# A nanobody against the ParE toxin

Target, the ParE toxin of the parDE type II toxin-antitoxin system from Maricaulis: MFQLVLTRPALDDLDHIARYIYTETGSIAAAQGFLEKLLARSRSMAASPFELGRPREELGPGIRSSVVGNYLIMTRYQGDVLLVLRYVEGHRALAHLLDEPPDP

Starting nanobody: QVQLVESGGGLVQAGGSLRLSCAASGITSDLLWMGWYRQAPGKERELVAGIFTSSGSTYYADSVKGRFTISRDNAKNTVYLQMNSLKPEDTAVYYCAAWFVNLPNPLYWGQGTQVTVSS

Co-folded model of the target and the binder:
């Protein structure tokens, strides 16, 4: 079992996602419903005795990702803590994170 | 445990103002969002206004934009709803709600405070 901790960037991501959904749908209920999917998955991961998510060592030591809809939950396990680093839009966000400058 | 305590409701004439307060206590470090819902007799509970604790971003129902303002006192985990230019249609029980990240229930509710706007 792990203690769930959200970083400031992760909390800012949730705010941004909620605002995006509200702007697209006109529905606060839709925004709340989706954020709860992300948060419920995060809580479920912390309740697991196992480290969950796909390893993403290319992004840093211990970083893992888990899919929820079109979004990824980026995490790091540190001792008894499951740290949520980011909530990001799926494949587009991964490609962006893995992109290197065309020429240094 | 988590408690939400509302205050500030009452009877007011149309065109008047009221300020509602809601103080959250208990496990407040996981507080993501606070807001106000209202429920008139025979109607469903509806979101009126909300605020995210991280960014301070606010949301308003169309029916209250320009008349109501939500704000937060960072030092006390307290949210306020300033209600101006009140109309009889604003008559309802107003409920404070809070969204805590680590708790099993997505929203926690206060007991409600009555707002009555007479013509």
């Amino acid at each position: 079992m792990f203690q769930l901790v959200l970083t400031r960037p992760a909390l800012d991501d949730l705010d941004h996602i909620a605002r995006y959904i509200y702007t697209e749908t006109g529905s606060i209920a839709a925004a709340q419903g989706f954020l709860e999917k992300l948060l419920a998955r995060s809580r479920s991961m912390a309740a697991s005795p196992f480290e969950l998510g796909r390893p993403r060592e290319e992004l840093g030591p211990g970083i893992r990702s888990s899919v929820v809809g079109n979004y990824l939950i980026m995490t790091r396990y540190q001792g008894d803590v499951l740290l949520v680093l980011r909530y990001v839009e799926g494949h587009r966000a991964l490609a962006h994170l893995l992109d290197e400058p065309p020429d240094p | 445990q988590v408690q939400l305590v509302e205050s500030g409701g009452g009877l007011v004439q149309a065109g008047g103002s009221l300020r509602l307060s809601c103080a959250a206590s208990g496990i407040t470090s996981d507080l993501l969002w606070m807001g106000w819902y209202r429920q008139a007799p025979g109607k469903e509970r509806e979101l009126v206004a909300g605020i995210f604790t991280s960014s301070g971003s606010t949301y308003y129902a169309d029916s209250v934009k320009g008349r109501f303002t939500i704000s937060r006192d960072n030092a006390k985990n307290t949210v306020y709803l300033q209600m101006n230019s009140l109309k009889p249609e604003d008559t309802a029980v107003y409920y404070c709600a809070a969204w805590f990240v680590n708790l099993p229930n997505p929203l926690y509710w206060g007991q409600g405070t009555q707002v009555t706007v007479s013509s």

The site is mostly helical, spanning target residues Arg8 to Tyr22 and Ile28 to Arg43, with Leu4 and Leu6 on an adjoining strand. The nanobody's CDR2 faces the first stretch, while CDR3 reaches the second stretch and the strand. Residues are numbered sequentially along each chain, not by an antibody scheme.

Every structure and binding verdict here comes from computation, not measurement. Each candidate makes two swaps in the reference, the best design so far, so neither swap can be judged alone.

## The CDR3 tip and the target strand

Candidate 1 makes Val101Ile and Asn102Gln. Val101 rests on target Leu6 and Leu39, with its backbone hydrogen-bonded to target Arg43, and Asn102 bonds to the backbone of target Leu4. The pair is predicted to help binding greatly, and both swaps enter the reference. Ile101 keeps the Leu6 and Arg43 contacts, though not Leu39 in this model, and Gln102 keeps the Leu4 bond. Binder Ser54 lets go of target Asp12, and binder Tyr59 stops packing against target Arg19. Slightly longer side chains of the same character may fit better, but the contacts do not explain so large a gain.

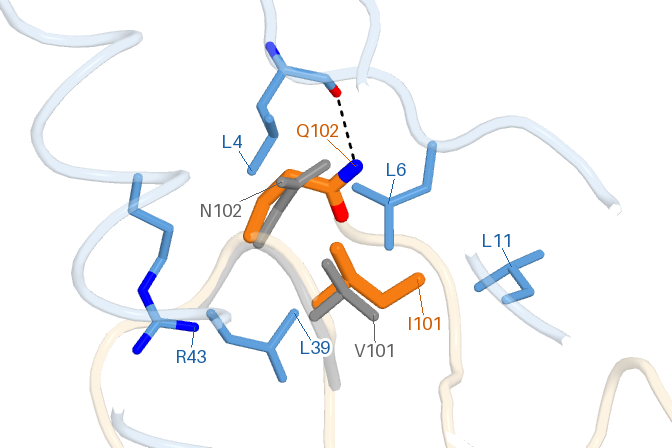
Val101Ile and Asn102Gln beside target Leu4, Leu6, Leu11, Leu39 and Arg43, with old side chains gray, new ones orange and target residues blue. Here and below, any dashes link polar atoms that lie close in one sampled model; a bond that most other predictions lack is treated as absent in the text.

## CDR1, CDR2 and Trp99 on the helices

Candidate 2 makes Trp33Met and Phe52Ile. Trp33 has no consistent target contact, while Phe52 lies against target Asp15, Ala18 and Leu35. This variant is predicted to bind better than the reference, and both swaps carry forward. Met33 meets target Gln32, and Ile52 touches only Asp15. Binder Leu32 settles onto target Leu35 and Leu39, while binder Trp99 gives up Leu35 and its bond to target Glu36. Removing two bulky rings may let CDR1 approach the target's leucines.

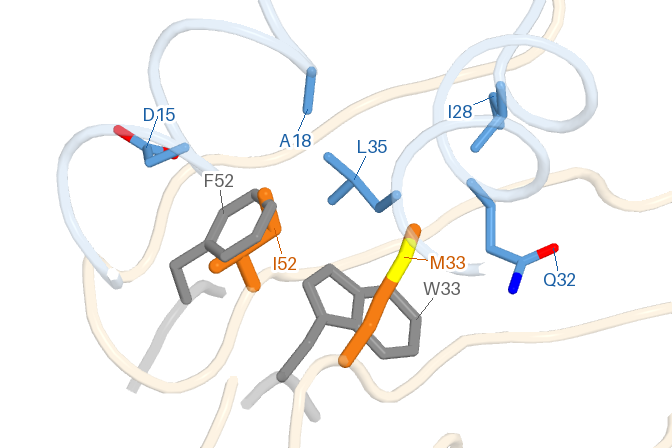
Trp33Met and Phe52Ile with target Asp15, Ala18, Ile28, Gln32 and Leu35.

Candidate 3 combines Ser54Asp and Trp99Phe. Ser54 touches target Leu11 and bonds through its backbone to target Arg8, and Trp99 leans on target Gln32. The model makes this a far poorer binder, so the reference stays. No reliable pose emerges. A charge beside Leu11 or a smaller ring at 99 could be responsible.

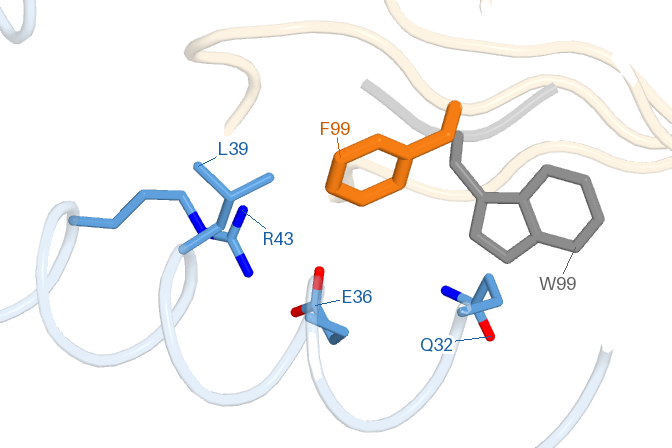
Trp99Phe overlaid on the reference pose, with target Gln32, Glu36, Leu39 and Arg43.

Candidate 4 changes the same contacts with Ser54Arg and Trp99Leu. These swaps seem to hurt predicted binding and are dropped. Arg54 still touches target Leu11 and forms a salt bridge with target Asp12, but sits close to the positive Arg8, which may cancel the benefit. Leu99 shifts from target Gln32 to Glu36 and Leu39.

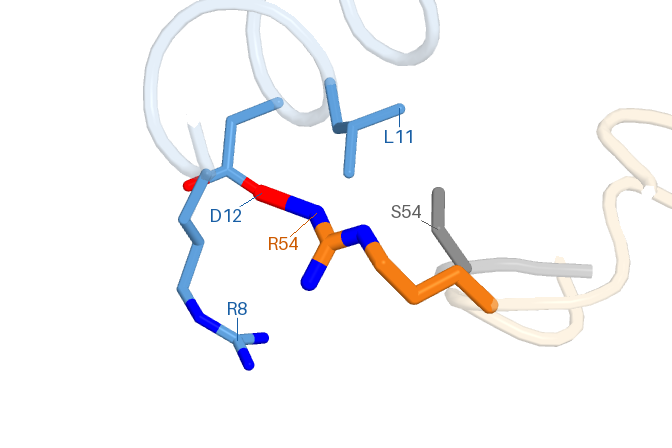
Ser54Arg with target Arg8, Leu11 and Asp12.

Candidate 5 pairs Trp99His with Pro106Thr, replacing residues that lie against target Gln32 and Arg43, respectively. It is expected to bind far worse than the reference, and its placement is uncertain. Both swaps reduce nonpolar surface, and losing proline may also loosen CDR3.

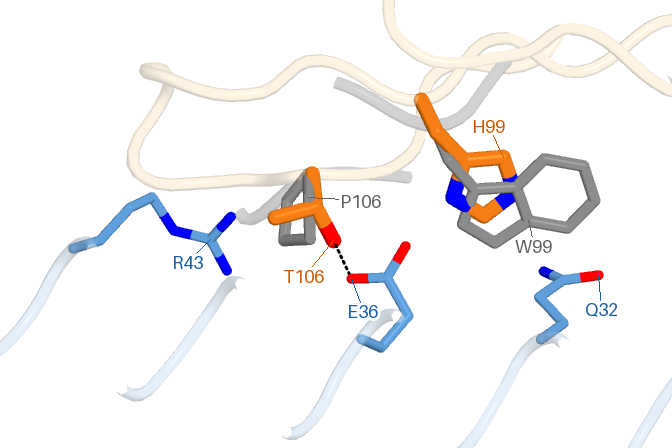
Trp99His and Pro106Thr with target Gln32, Glu36 and Arg43.

Candidate 6 makes Ser57Asn and Trp99Tyr. Ser57 hydrogen-bonds to target Asp15, and Trp99 rests on target Gln32. The prediction is a poorer binder than the reference. Asn57 retains the Asp15 bond, and Tyr99 bonds to target Glu36 while touching Leu39. However, binder Leu32 and Met33 lose their contacts, so the added polar bonding may not repay the lost CDR1 packing.

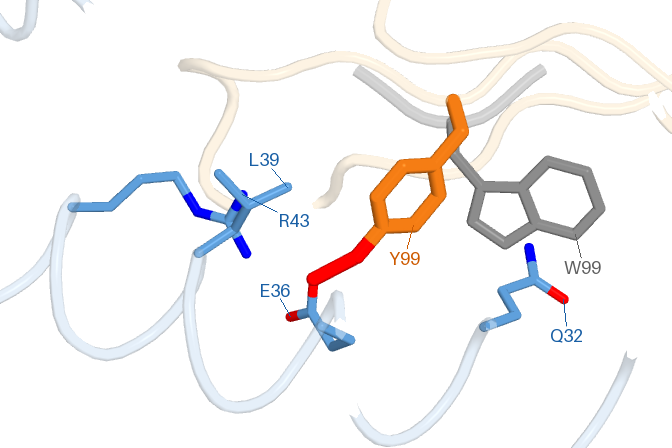
Trp99Tyr with target Gln32, Glu36, Leu39 and Arg43.

## Binder Leu32 and the CDR2 contacts

Candidate 7 introduces Leu32Gly and Ser55Asn. Binder Leu32 covers target Leu35 and Leu39, and Ser55 bonds to target Asp15. The swaps are predicted to hurt binding severely, and the model cannot settle on a pose. Glycine offers no side chain to cover the leucines, and asparagine may crowd the short serine contact.

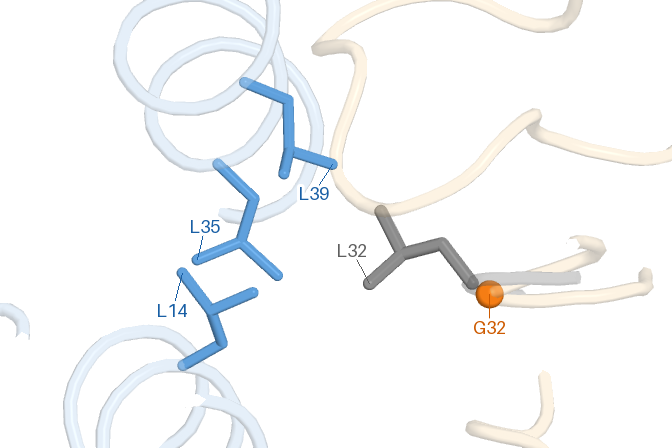
Leu32Gly overlaid on the reference pose, with target Leu14, Leu35 and Leu39.

Candidate 8 makes Ser54Leu and Thr58Arg. Ser54 meets target Arg8 and Leu11, and the backbone of Thr58 bonds to target Arg19. This variant is computed to bind far worse than the reference. Leu54 touches Arg8 and Leu11 without the backbone bond, Arg58 finds no lasting partner, and the CDR1 contacts disappear. Extra bulk in CDR2 may shift the whole binder.

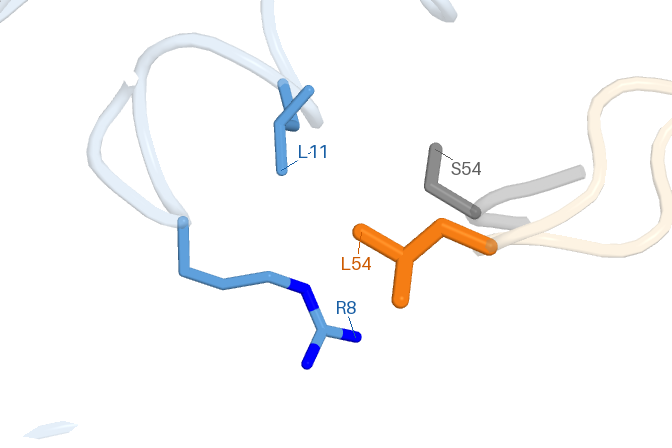
Ser54Leu with target Arg8 and Leu11.

Candidate 9 joins Leu32Gln to Tyr59Phe. Binder Leu32 sits on target Leu35 and Leu39, while Tyr59 spreads over target Ala18, Arg19, Tyr22 and Ile28 and bonds to the Arg19 backbone. It is likely a far poorer binder in the model, with no dependable pose. A polar amide probably suits the leucines badly, and phenylalanine lacks tyrosine's hydrogen-bonding hydroxyl.

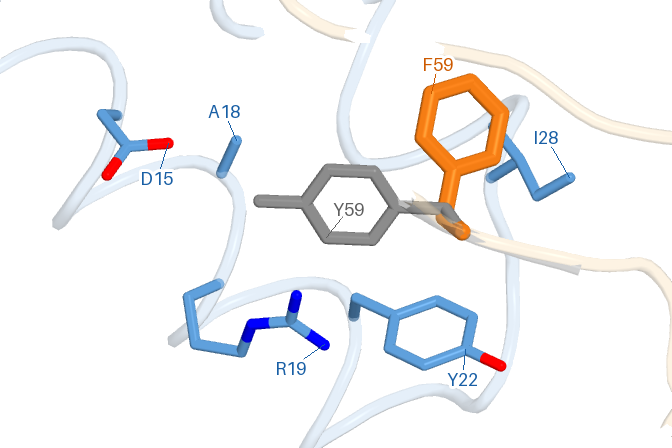
Tyr59Phe overlaid on the reference pose, with target Asp15, Ala18, Arg19, Tyr22 and Ile28.

## The Arg43 flank and the Asp15 contact

Candidate 10 makes Trp99Leu and Leu103Ser. Trp99 touches target Gln32, and the backbone of Leu103 bonds to target Arg43. Predicted binding suffers badly. Ser103 preserves that bond and Leu99 again moves to target Glu36 and Leu39, but binder Ser54 loses its contacts and binder Leu32 leaves target Leu35. These distant changes suggest that the CDR3 side chains help position the whole binder.

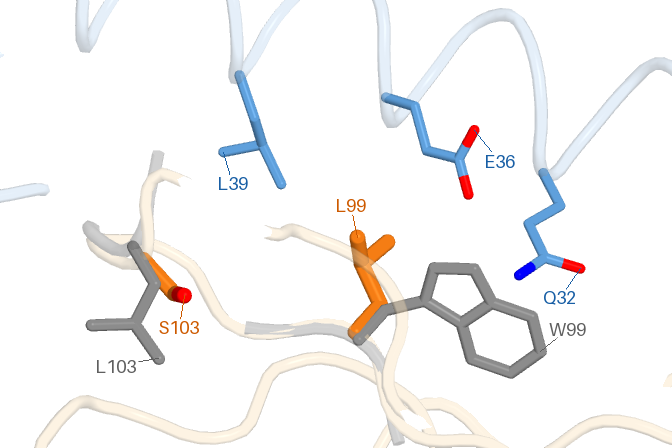
Trp99Leu and Leu103Ser with target Gln32, Glu36 and Leu39.

Candidate 11 uses Met33Gln and Pro106Ile, where the old residues touch target Gln32 and Arg43, respectively. The variant is predicted to bind far worse than the reference and has no well-defined pose. Isoleucine is nonpolar but lacks proline's backbone constraint, which may matter, as may the added polarity at 33.

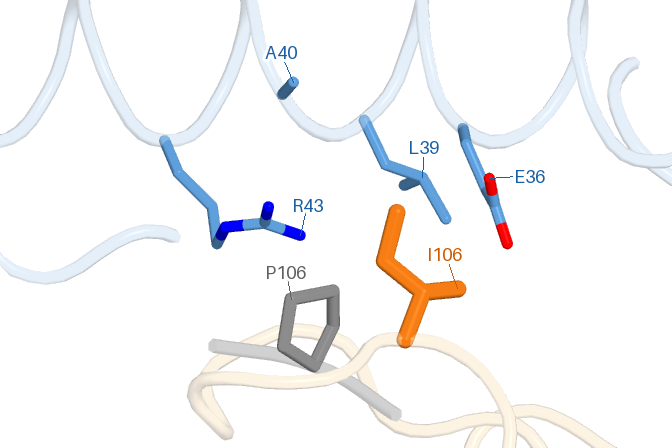
Pro106Ile with target Glu36, Leu39, Ala40 and Arg43.

Candidate 12 makes Ser57Tyr and Leu103Lys. Ser57 bonds to target Asp15, and the Leu103 backbone to target Arg43. A far poorer binder is expected, and the model cannot place it reliably. Tyrosine may be too large for the serine's space, and lysine brings a positive charge toward Arg43.

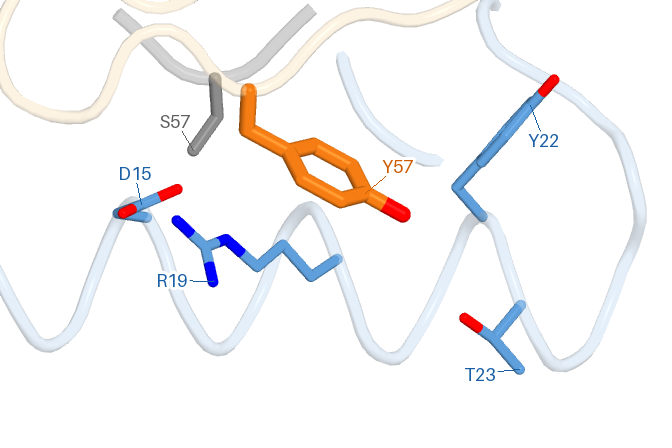
Ser57Tyr with target Asp15, Arg19, Tyr22 and Thr23.

## Across the helical face

Candidate 13 combines Leu32Ile and Ser57Leu, altering the contacts with target Leu35 and Leu39 and the bond to target Asp15. The pair seems very harmful to predicted binding, and the pose is unresolved. Leucine's side chain cannot hydrogen-bond to Asp15, and isoleucine's branching may fit poorly at 32 despite its similar chemistry.

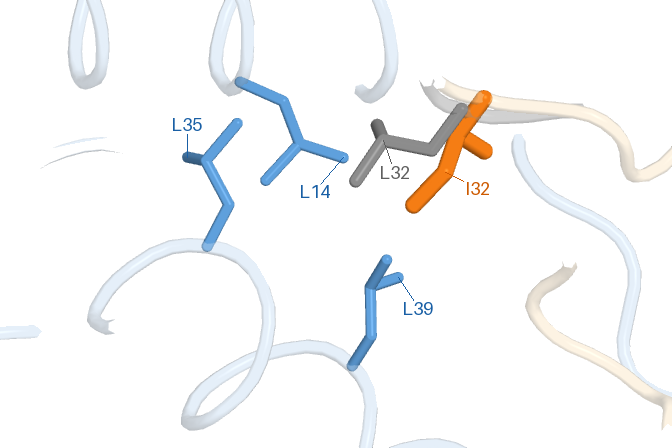
Leu32Ile overlaid on the reference pose, with target Leu14, Leu35 and Leu39.

Candidate 14 makes Thr58Trp and Trp99Gln. The Thr58 backbone bonds to target Arg19, and Trp99 lies on target Gln32. This variant is modelled as far weaker than the reference. Both contacts survive, and Gln99 adds a bond to target Glu36. Packing thins elsewhere, with binder Tyr59 leaving target Ala18 and binder Ile101 leaving target Leu39, which it touches in the reference. Again, extra hydrogen bonds may not make up for looser packing.

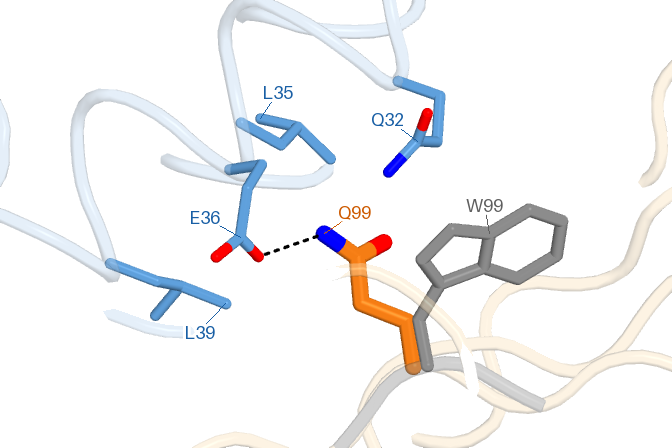
Trp99Gln with target Gln32, Leu35, Glu36 and Leu39.

Candidate 15 pairs Tyr59Phe with Trp99Phe. Tyr59 covers target Ala18, Arg19, Tyr22 and Ile28 and bonds to the Arg19 backbone, while Trp99 meets target Gln32. The prediction is a far poorer binder. Phe59 keeps the packing but loses the bond, and Phe99 moves to target Glu36. The missing hydroxyl, the smaller ring at 99 or both could account for the decline.

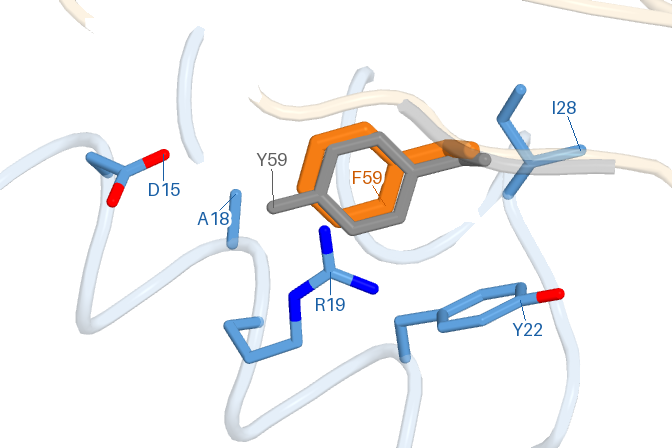
Tyr59Phe with target Asp15, Ala18, Arg19, Tyr22 and Ile28.

Candidate 16 introduces Thr58Pro and Pro106Ser. Thr58 makes a backbone bond to target Arg19, and Pro106 rests on target Arg43. The swaps are computed to hurt binding greatly, leaving no trustworthy pose. Proline lacks a backbone NH and may distort CDR2, while serine at 106 may leave CDR3 too flexible.

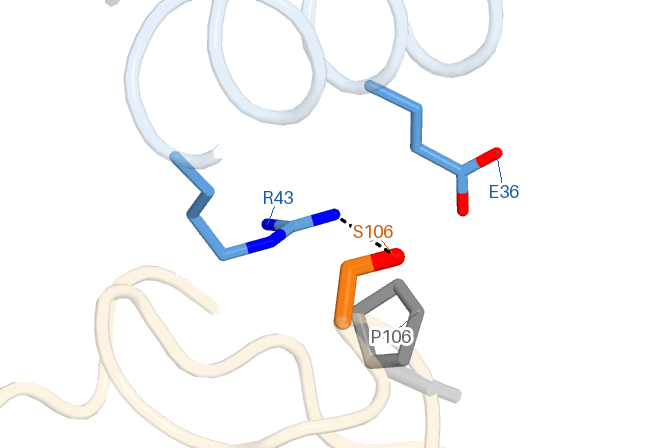
Pro106Ser with target Glu36 and Arg43.

## The Arg8 and Leu4 side

Candidate 17 makes Ser54Arg and Gln102Asn. Ser54 contacts target Arg8 and Leu11, while Gln102 both touches target Leu4 and bonds to its backbone. This variant is predicted to bind worse than the reference. Arg54 again pairs with target Asp12 at the price of approaching Arg8, Asn102 keeps only the hydrogen bond, and CDR1 loses its contacts. Charge repulsion and reduced packing are both plausible causes.

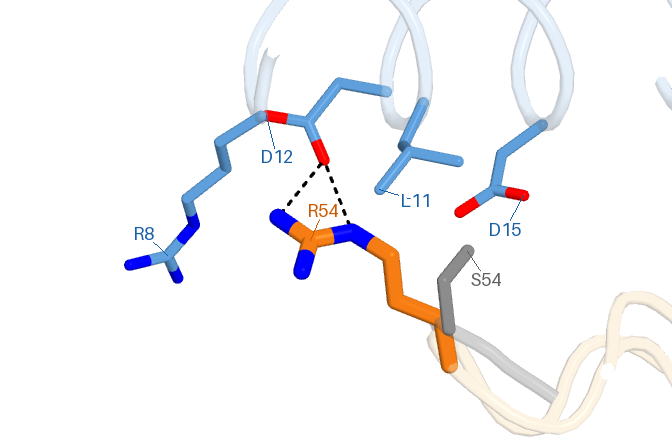
Ser54Arg with target Arg8, Leu11, Asp12 and Asp15.

Candidate 18 combines Phe100Tyr and Ile101Gln. Phe100 only grazes target Arg43, whereas Ile101 sits against target Leu6 and Leu39 and bonds to Arg43 through its backbone. It is expected to be a far poorer binder, and no convincing pose appears. A polar amide between the leucines is a plausible cause, though the added hydroxyl at 100 may contribute.

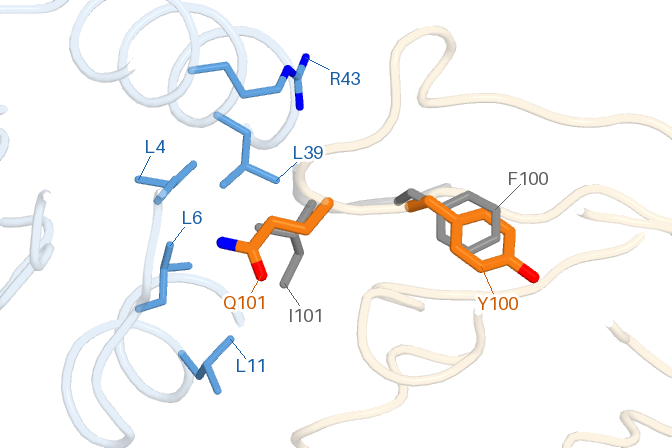
Phe100Tyr and Ile101Gln overlaid on the reference pose, with target Leu4, Leu6, Leu11, Leu39 and Arg43.

## What this target wants

The best design is candidate 2, carrying Trp33Met, Phe52Ile, Val101Ile and Asn102Gln. It is predicted to bind far better than the starting nanobody, and its interface is modelled with confidence.

Its sequence: QVQLVESGGGLVQAGGSLRLSCAASGITSDLLMMGWYRQAPGKERELVAGIITSSGSTYYADSVKGRFTISRDNAKNTVYLQMNSLKPEDTAVYYCAAWFIQLPNPLYWGQGTQVTVSS

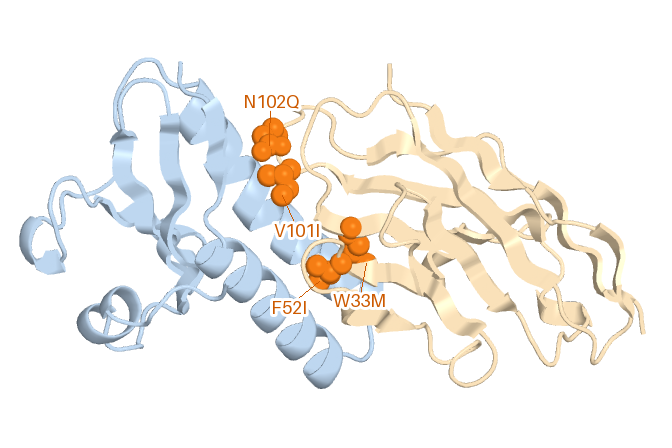
The whole final complex, with the target pale blue, the binder pale orange and side chains that differ from the start as orange spheres.

The predictions favor aliphatic cover for the target's leucines, with binder Leu32 on Leu35 and Leu39, and binder Ile101 on Leu6 and Leu39. Binder Gln102 reaches the backbone of target Leu4, and Met33 and Ile52 together are preferred to the original aromatics.

In CDR2, they favor small polar side chains: Ser54 beside target Arg8 and Leu11, and Ser55 and Ser57 bonding to target Asp15. Binder Thr58 bonds to target Arg19 through its backbone, and Tyr59 supplies both a broad ring and a hydroxyl. In CDR3, they favor Trp99 against target Gln32, with Leu103 and Pro106 beside target Arg43. Every candidate replacing Trp99 or Pro106 is predicted to bind worse, although always alongside another swap.

The modelled results argue against polar residues on the leucine patch, bulk or charge in place of the CDR2 serines, and trading close packing for a new bond to target Asp12 or Glu36.